Designing a minibinder against a phage structural protein

The target is a virion structural protein from an unclassified member of the Caudoviricetes, the tailed phages, and the sequence may cover just one domain.

Target sequence: MYFGNFENEQDVISEFGLTNGELDNATILFAWYEYEDYSGSAFVLFERDGKYYEVHGSHCSCYGLSPGSGGDNQWDPEECSVESLKKTTQNSYYLHGVRPAWEKFLASLDEQVKS

The binder has 64 residues, with two helices joined by a loop.

Starting design: MKTIKEKIEKLLKLADKIYRIRMKLARQLARESDDQDFIYKLMKRIEENHDKIREILIKELKKQ

Modelled complex:
């Protein structure tokens, strides 16, 4: 599921500057990126090898989720679980632009894991 | 040769990096803790502080 400035997986690859196969054998489950007035926020949830990973991006006037001339991008996956996501995202601002969709998705994912 | 604009941009980049590190650590704490009130207060404070710093710096940057 893709939201905001992310329309597909290639957009995630392009915006984060992924050139080293960082999404090999991975399935993006939820991806959102939105920016306005020098501010950007991004969130990606993906699954790989039976595990969940969350990726967070943010920027202000530094133009994006990766440097334009190379260098470190913000792709720093953190292993997580449905239970930990409930704790960390319940009132988080970093999902503000996509909160209704995120809560619906998380509830659906929670039902799948429990069944 | 660093201008005021370049110094503000450096501060914004640093502030954003600190924010990401603080939030990453807060999420690590959340994964190890059942104290939801503590986690909410911590993450809310990190967000509020970052928002305030960014607001001041962006406003000044637009003047440059």
């Amino acid at each position: 599921m893709y939201f905001g400035n992310f329309e597909n997986e290639q957009d995630v690859i392009s915006e984060f500057g992924l050139t080293n196969g960082e999404l090999d054998n991975a399935t993006i489950l939820f991806a959102w990126y939105e920016y306005e007035d020098y501010s950007g926020s991004a969130f990606v949830l993906f699954e790989r090898d039976g595990k969940y990973y969350e990726v967070h991006g943010s920027h202000c006037s530094c133009y994006g989720l990766s440097p334009g001339s190379g260098g470190d991008n913000q792709w720093d996956p953190e292993e997580c679980s449905v239970e930990s996501l409930k704790k960390t995202t319940q009132n988080s601002y970093y999902l503000h632009g996509v909160r209704p969709a995120w809560e619906k998705f998380l509830a659906s994912l929670d039902e799948q894991v429990k069944s | 040769m660093k201008t005021i604009k370049e110094k503000i941009e450096k501060l914004l980049k640093l502030a954003d990096k600190i924010y990401r590190i603080r939030m990453k650590l807060a999420r690590q704490l959340a994964r190890e803790s059942d104290d939801q009130d503590f986690i909410y207060k911590l993450m809310k404070r990190i967000e509020e502080n970052h928002d305030k710093i960014r607001e001041i710096l962006i406003k000044e940057l637009k003047k440059q």

The site spans target strands carrying E54, H56 and S58, loops carrying C60, D76 and E78, and a helix carrying K87 and T88. All structures here, and all judgments about binding, are computed rather than measured. Each round mutates the best design so far, called the reference. Target residues are labelled as such, and all others are the binder's.

Q: If E9R+R27Y+R54Y goes into the binder, is the complex predicted to be more or less stable?

A: Much less stable, with no reliable pose. In the reference, R27 on the first helix forms salt bridges with target E54 and E78 and a hydrogen bond with target H56. Tyrosine cannot supply that charge, a likely cost, though R54 on the second helix and the peripheral E9 change too.

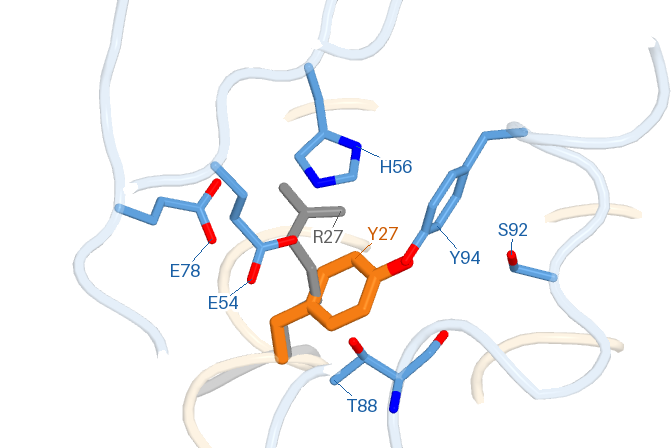
R27Y laid onto the reference pose near target E54, H56 and E78, with the old side chain gray, the new one orange and target residues blue. In every panel, a dashed line is a polar contact in that particular model; the text goes by what most predictions agree on, which may be fewer bonds.

Q: Compare K24Y+R27M+E47I with the reference: which is predicted to bind more tightly?

A: The reference, by far, and the variant cannot be placed with confidence. K24 normally pairs with target D76, and E47 rests against target Y93. Neutralizing both K24 and R27 probably leaves the target's acidic patch without enough partners.

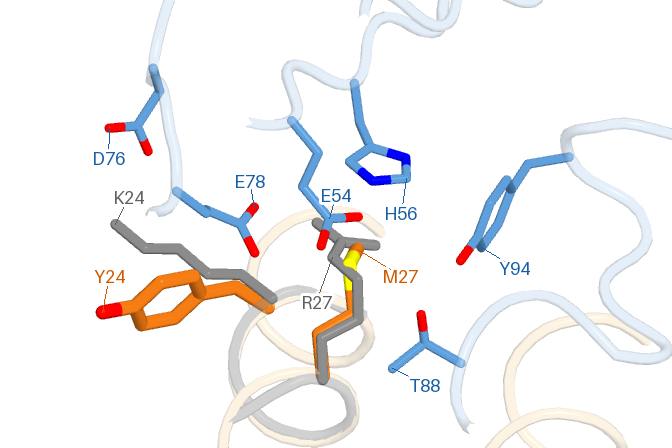
R27M and K24Y laid onto the reference pose near target E54, D76 and E78.

Q: Does L12I+Q28R+D34P make the modelled association less stable?

A: Yes, much less, and the pose is uncertain. In the reference, L12 touches target C60, Q28 has no lasting partner, and loop residue D34 pairs with target K87. Proline removes that charge and may distort the loop, but the cause is unresolved.

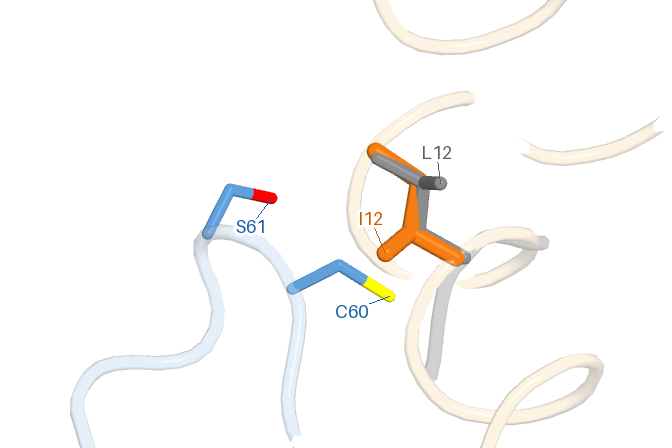
L12I laid onto the reference pose near target C60 and S61.

Q: With Y19A+R20E, is the computed complex more or less stable?

A: Much less stable, again without a dependable pose. On the first helix, Y19 lies against target S58 while R20 hydrogen-bonds to that serine's backbone. Alanine removes the ring, and glutamate cannot donate the bond, so either could be responsible.

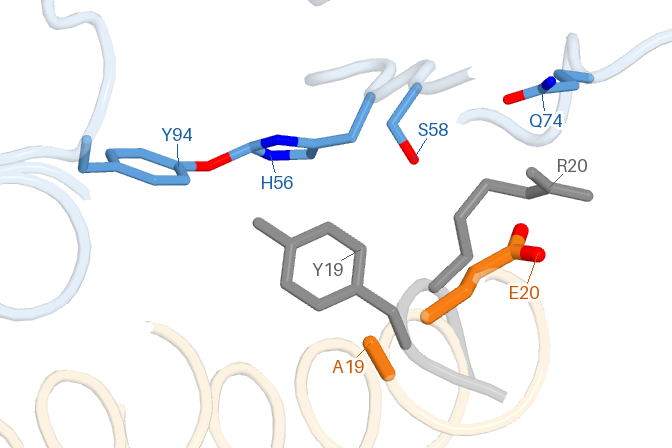
R20E and Y19A near target H56, S58 and Q74.

Q: Which is expected to bind more tightly, L12R+A30F+E47R or the reference?

A: The reference. R12 adds hydrogen bonds to the backbone of target Y38 and C60, F30 leans on target K87 and T88, and R47 still meets target Y93. However, M23 and M43 lose their packing, perhaps because the bulkier side chains shift the binder.

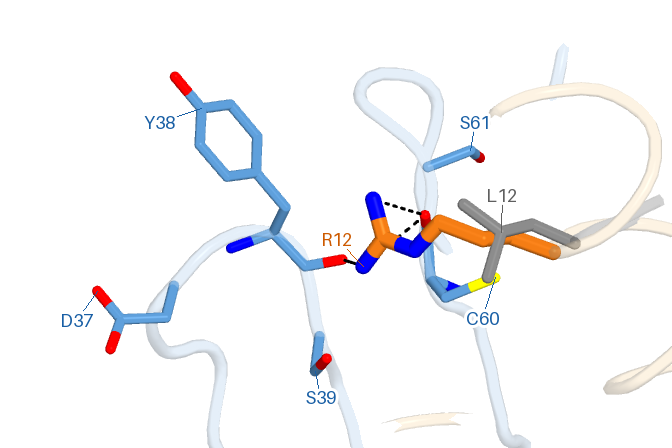
L12R near target Y38, C60 and S61.

Q: Is E9L+R31Y predicted to destabilize the association?

A: Yes, it becomes less stable. R31, late in the first helix, shares target E54 and E78 with R27. Tyrosine keeps the contact with target S84 but gives up the salt bridges. Since E9 only grazes the target, the lost arginine is the likelier cause.

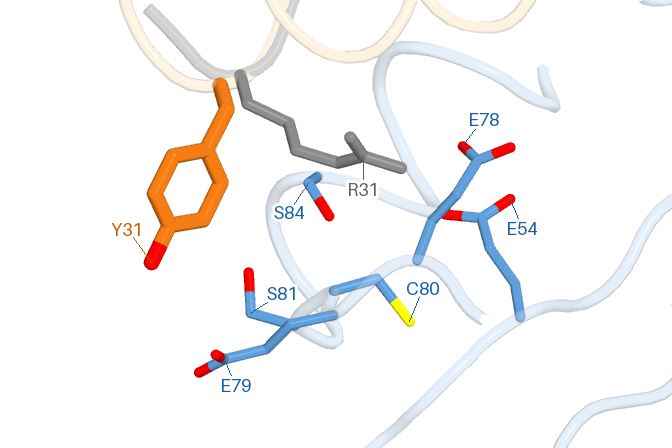
R31Y near target E54, E78 and S84.

Q: If the binder takes K44D+I58H, is the modelled complex more or less stable?

A: More stable, and this variant becomes the reference. Both positions are on the second helix. Position 44 has no steady partner before or after, histidine lies against target Y38 as isoleucine did, and D16 picks up target Y63. These modest differences do not clearly explain the gain.

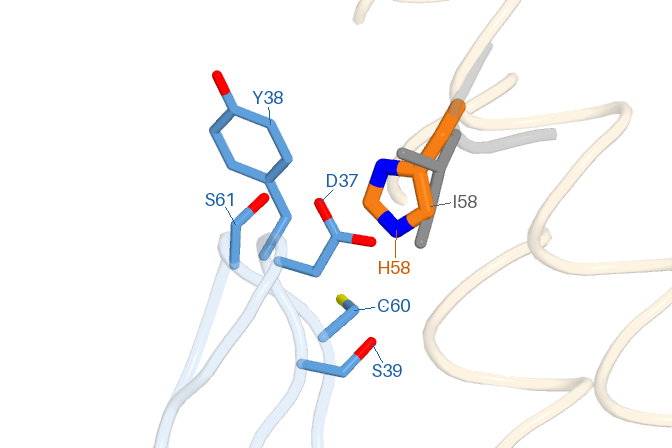
I58H near target D37, Y38 and C60.

Q: Between K10E+Y40N+E55K and the reference, which is predicted to bind more tightly?

A: The variant, so these mutations also carry forward. On the second helix, N40 keeps tyrosine's hydrogen bond to target Q90 but packs against target N91 instead. D16 trades its contacts with target Y63 and the C60 backbone for a hydrogen bond to target S58. A compact amide may suit the polar surface, though the charge reversals at 10 and 55, neither in steady contact, could contribute.

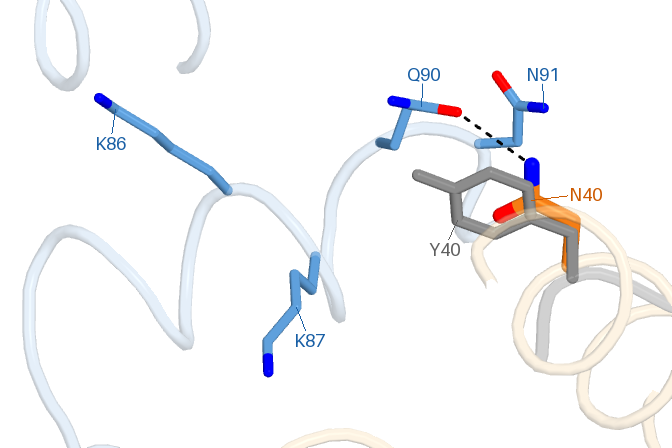
Y40N near target Q90 and N91.

Q: Does R27E+A30E make the computed association less stable?

A: Yes, far less, and no trustworthy pose emerges. A30 normally bonds to target K87 through its backbone. These mutations put negative charge near target E54 and E78, probably turning attraction into repulsion.

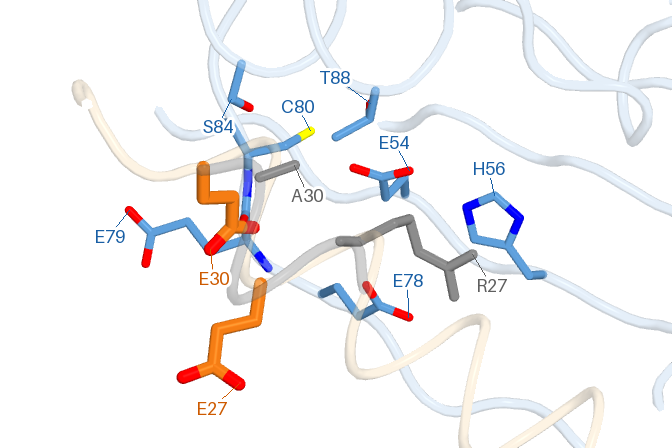
R27E and A30E laid onto the reference pose near target E54, E78 and S84.

Q: Would D16G+R54M+K59E leave the predicted complex more or less stable?

A: Much less stable. Glycine abandons D16's hold on target S58, H59 and C60, and may loosen the first helix. M54 still touches target C60 but loses arginine's hydrogen bond to target S39. Position 59 stays out of contact, while R27 separates from target E54.

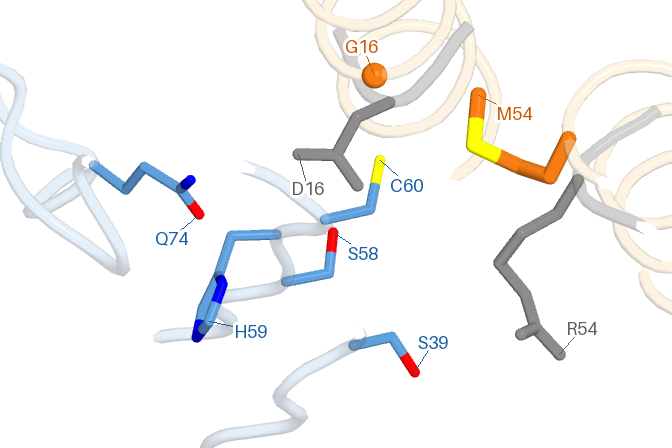
D16G and R54M near target S39, S58 and C60.

Q: Set R20S+R54S beside the reference: which is expected to bind more tightly?

A: The reference, by a wide margin. S20 no longer reaches target S58 or Q74, and S54 loses the bond to target S39. D16 also lets go of target S58. Serine can form hydrogen bonds, but seems too short here.

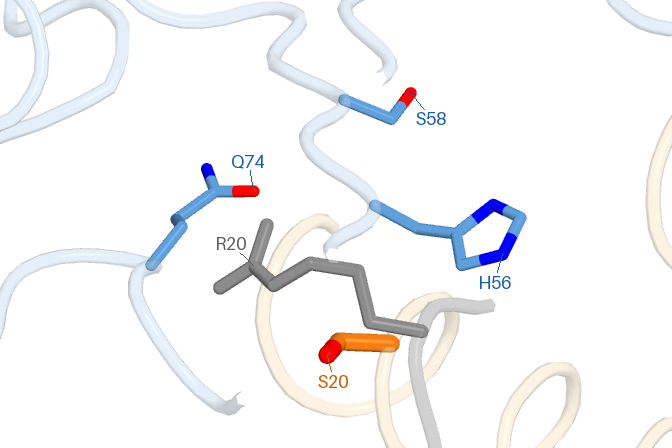
R20S near target H56, S58 and Q74.

Q: Is Y19H+I39G expected to destabilize the association?

A: Yes, greatly. H19 only brushes target S58, and both D16 and R20 lose hydrogen bonds to it. On the second helix, G39 gives up isoleucine's packing against target K87. The smaller residues may leave both regions poorly supported.

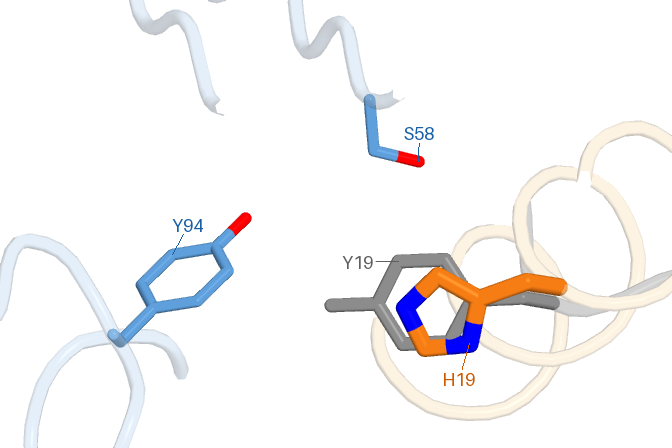
Y19H near target S58 and Y94.

Q: If D16H+M23A is introduced, is the modelled complex more or less stable?

A: Less stable. H16 exchanges the hydrogen bond to target S58 for one to target Q74, and R20 loses its own bonds to that serine. A23 falls short of target Y94, which methionine reached. The new bond apparently cannot repay these losses.

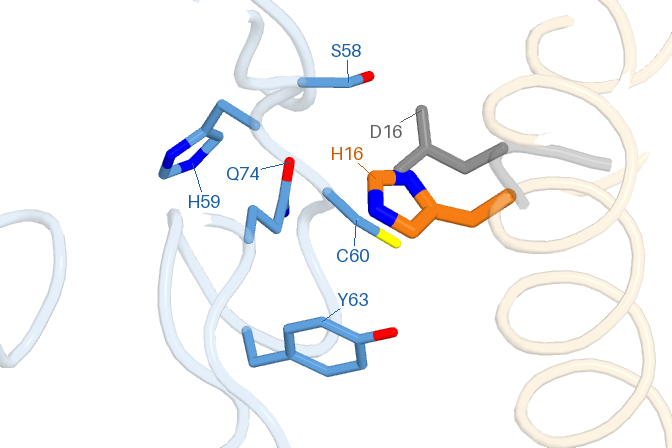
D16H near target S58, C60 and Q74.

Q: Compare D16G+Y19F+R54M with the reference: which has the tighter predicted binding?

A: The reference. G16 scarcely meets target S58, M54 moves to target Y38, and R27 loses its bonds to target E54 and H56. F19 packs against both target S58 and Y94. That may explain why the drop is smaller than with D16G+R54M+K59E, though the absence of K59E could too.

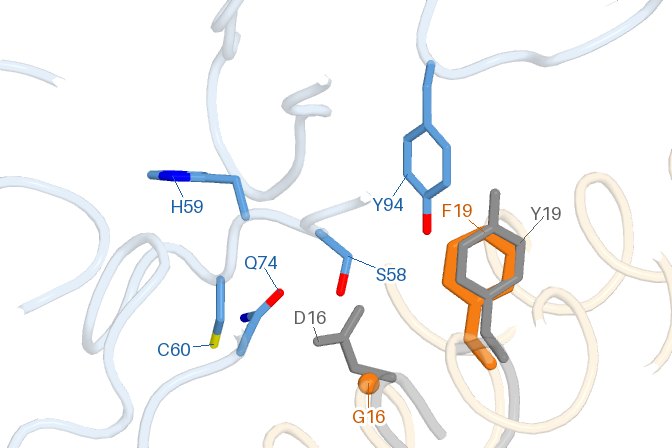
D16G and Y19F near target S58, C60 and Y94.

Q: Does R31F+R54F make the modelled association less stable?

A: Yes, much less. The rings keep contact with target S84 and C60 respectively, but the salt bridges at 31 and the hydrogen bond at 54 vanish. I39 and N40 also disengage. Packing alone seems a poor substitute for arginine's polar contacts.

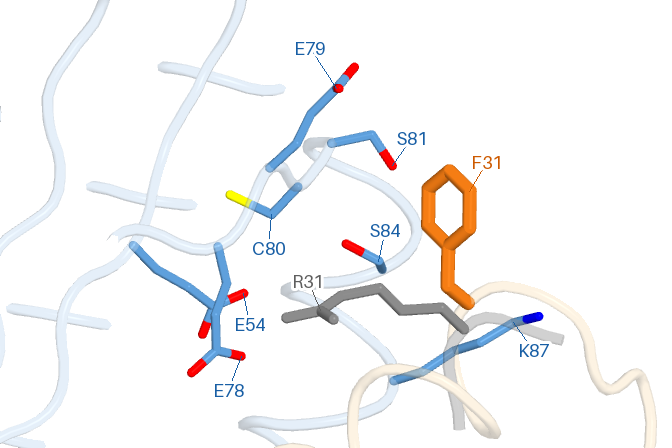
R31F near target E54, E78 and S84.

Q: With R31I+I39E+N40I, is the computed complex more or less stable?

A: Much less stable. I31 retains only target S84, and I40 loses the hydrogen bond to target Q90. E39 might seem a natural partner for target K87, yet makes no lasting contact, so nothing there appears to offset the missing salt bridges.

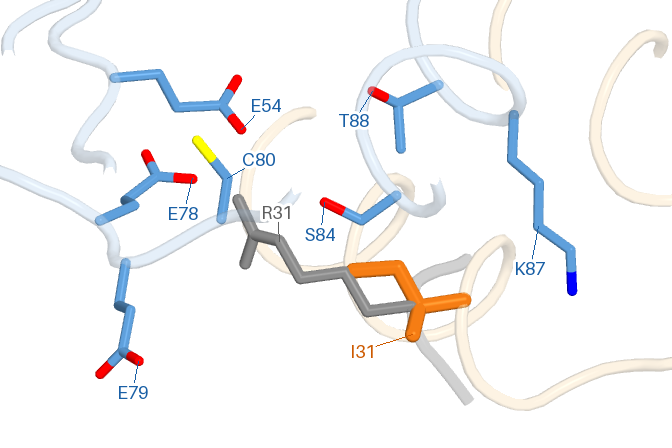
R31I near target E54, E78 and S84.

Q: Which is predicted to bind more tightly, Q36V+H50K or the reference?

A: The reference, by far. Early in the second helix, Q36 hydrogen-bonds to the backbone of target K87 and touches target Q90, whereas valine only packs against the lysine. K50 loses histidine's faint contact with target C60. R27 also parts from target E54 and H56, suggesting a shift beyond the mutated positions.

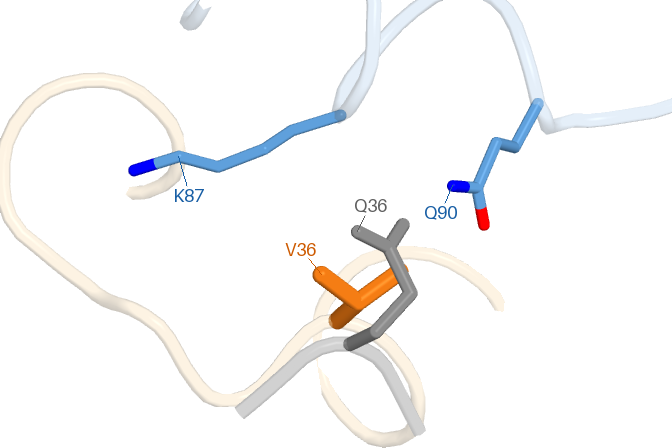
Q36V near target K87 and Q90.

The best design overall carries K10E+Y40N+K44D+E55K+I58H. It is predicted to bind far better than the start, with a confidently modelled interface in which H58 hydrogen-bonds to the backbone of target C60.

Final design: MKTIKEKIEELLKLADKIYRIRMKLARQLARESDDQDFINKLMDRIEENHDKIRKILHKELKKQ

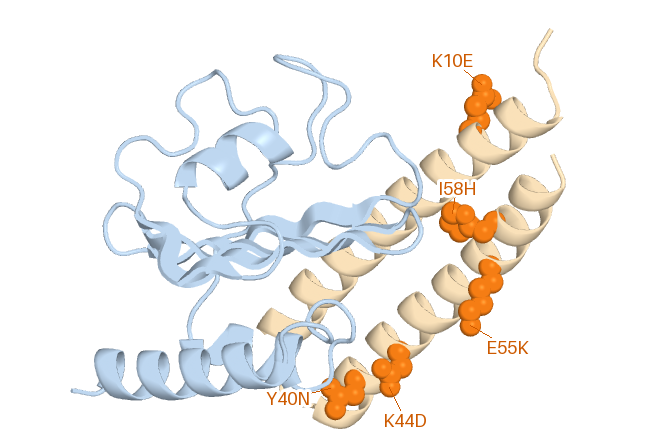
The final complex, with the target pale blue, the binder pale orange and side chains that differ from the start as orange spheres.

What does this target want? Because the mutations came in groups, preferences at single positions remain inferences. The predictions favor positive charge along the first helix: R27 and R31 facing target E54 and E78, and K24 facing target D76. Around target S58, they favor D16 and R20 for hydrogen bonding and a large aromatic ring at 19, with M23 reaching target Y94. On the second helix, they favor the amides Q36 and N40 and the nonpolar I39 against target K87, Q90 and N91, with R54 reaching target S39 and H58 beside target C60.

The predictions argue against acidic residues facing the acidic patch, against trading the interface arginines for hydrophobic or short side chains, and against glycine at helical contact positions.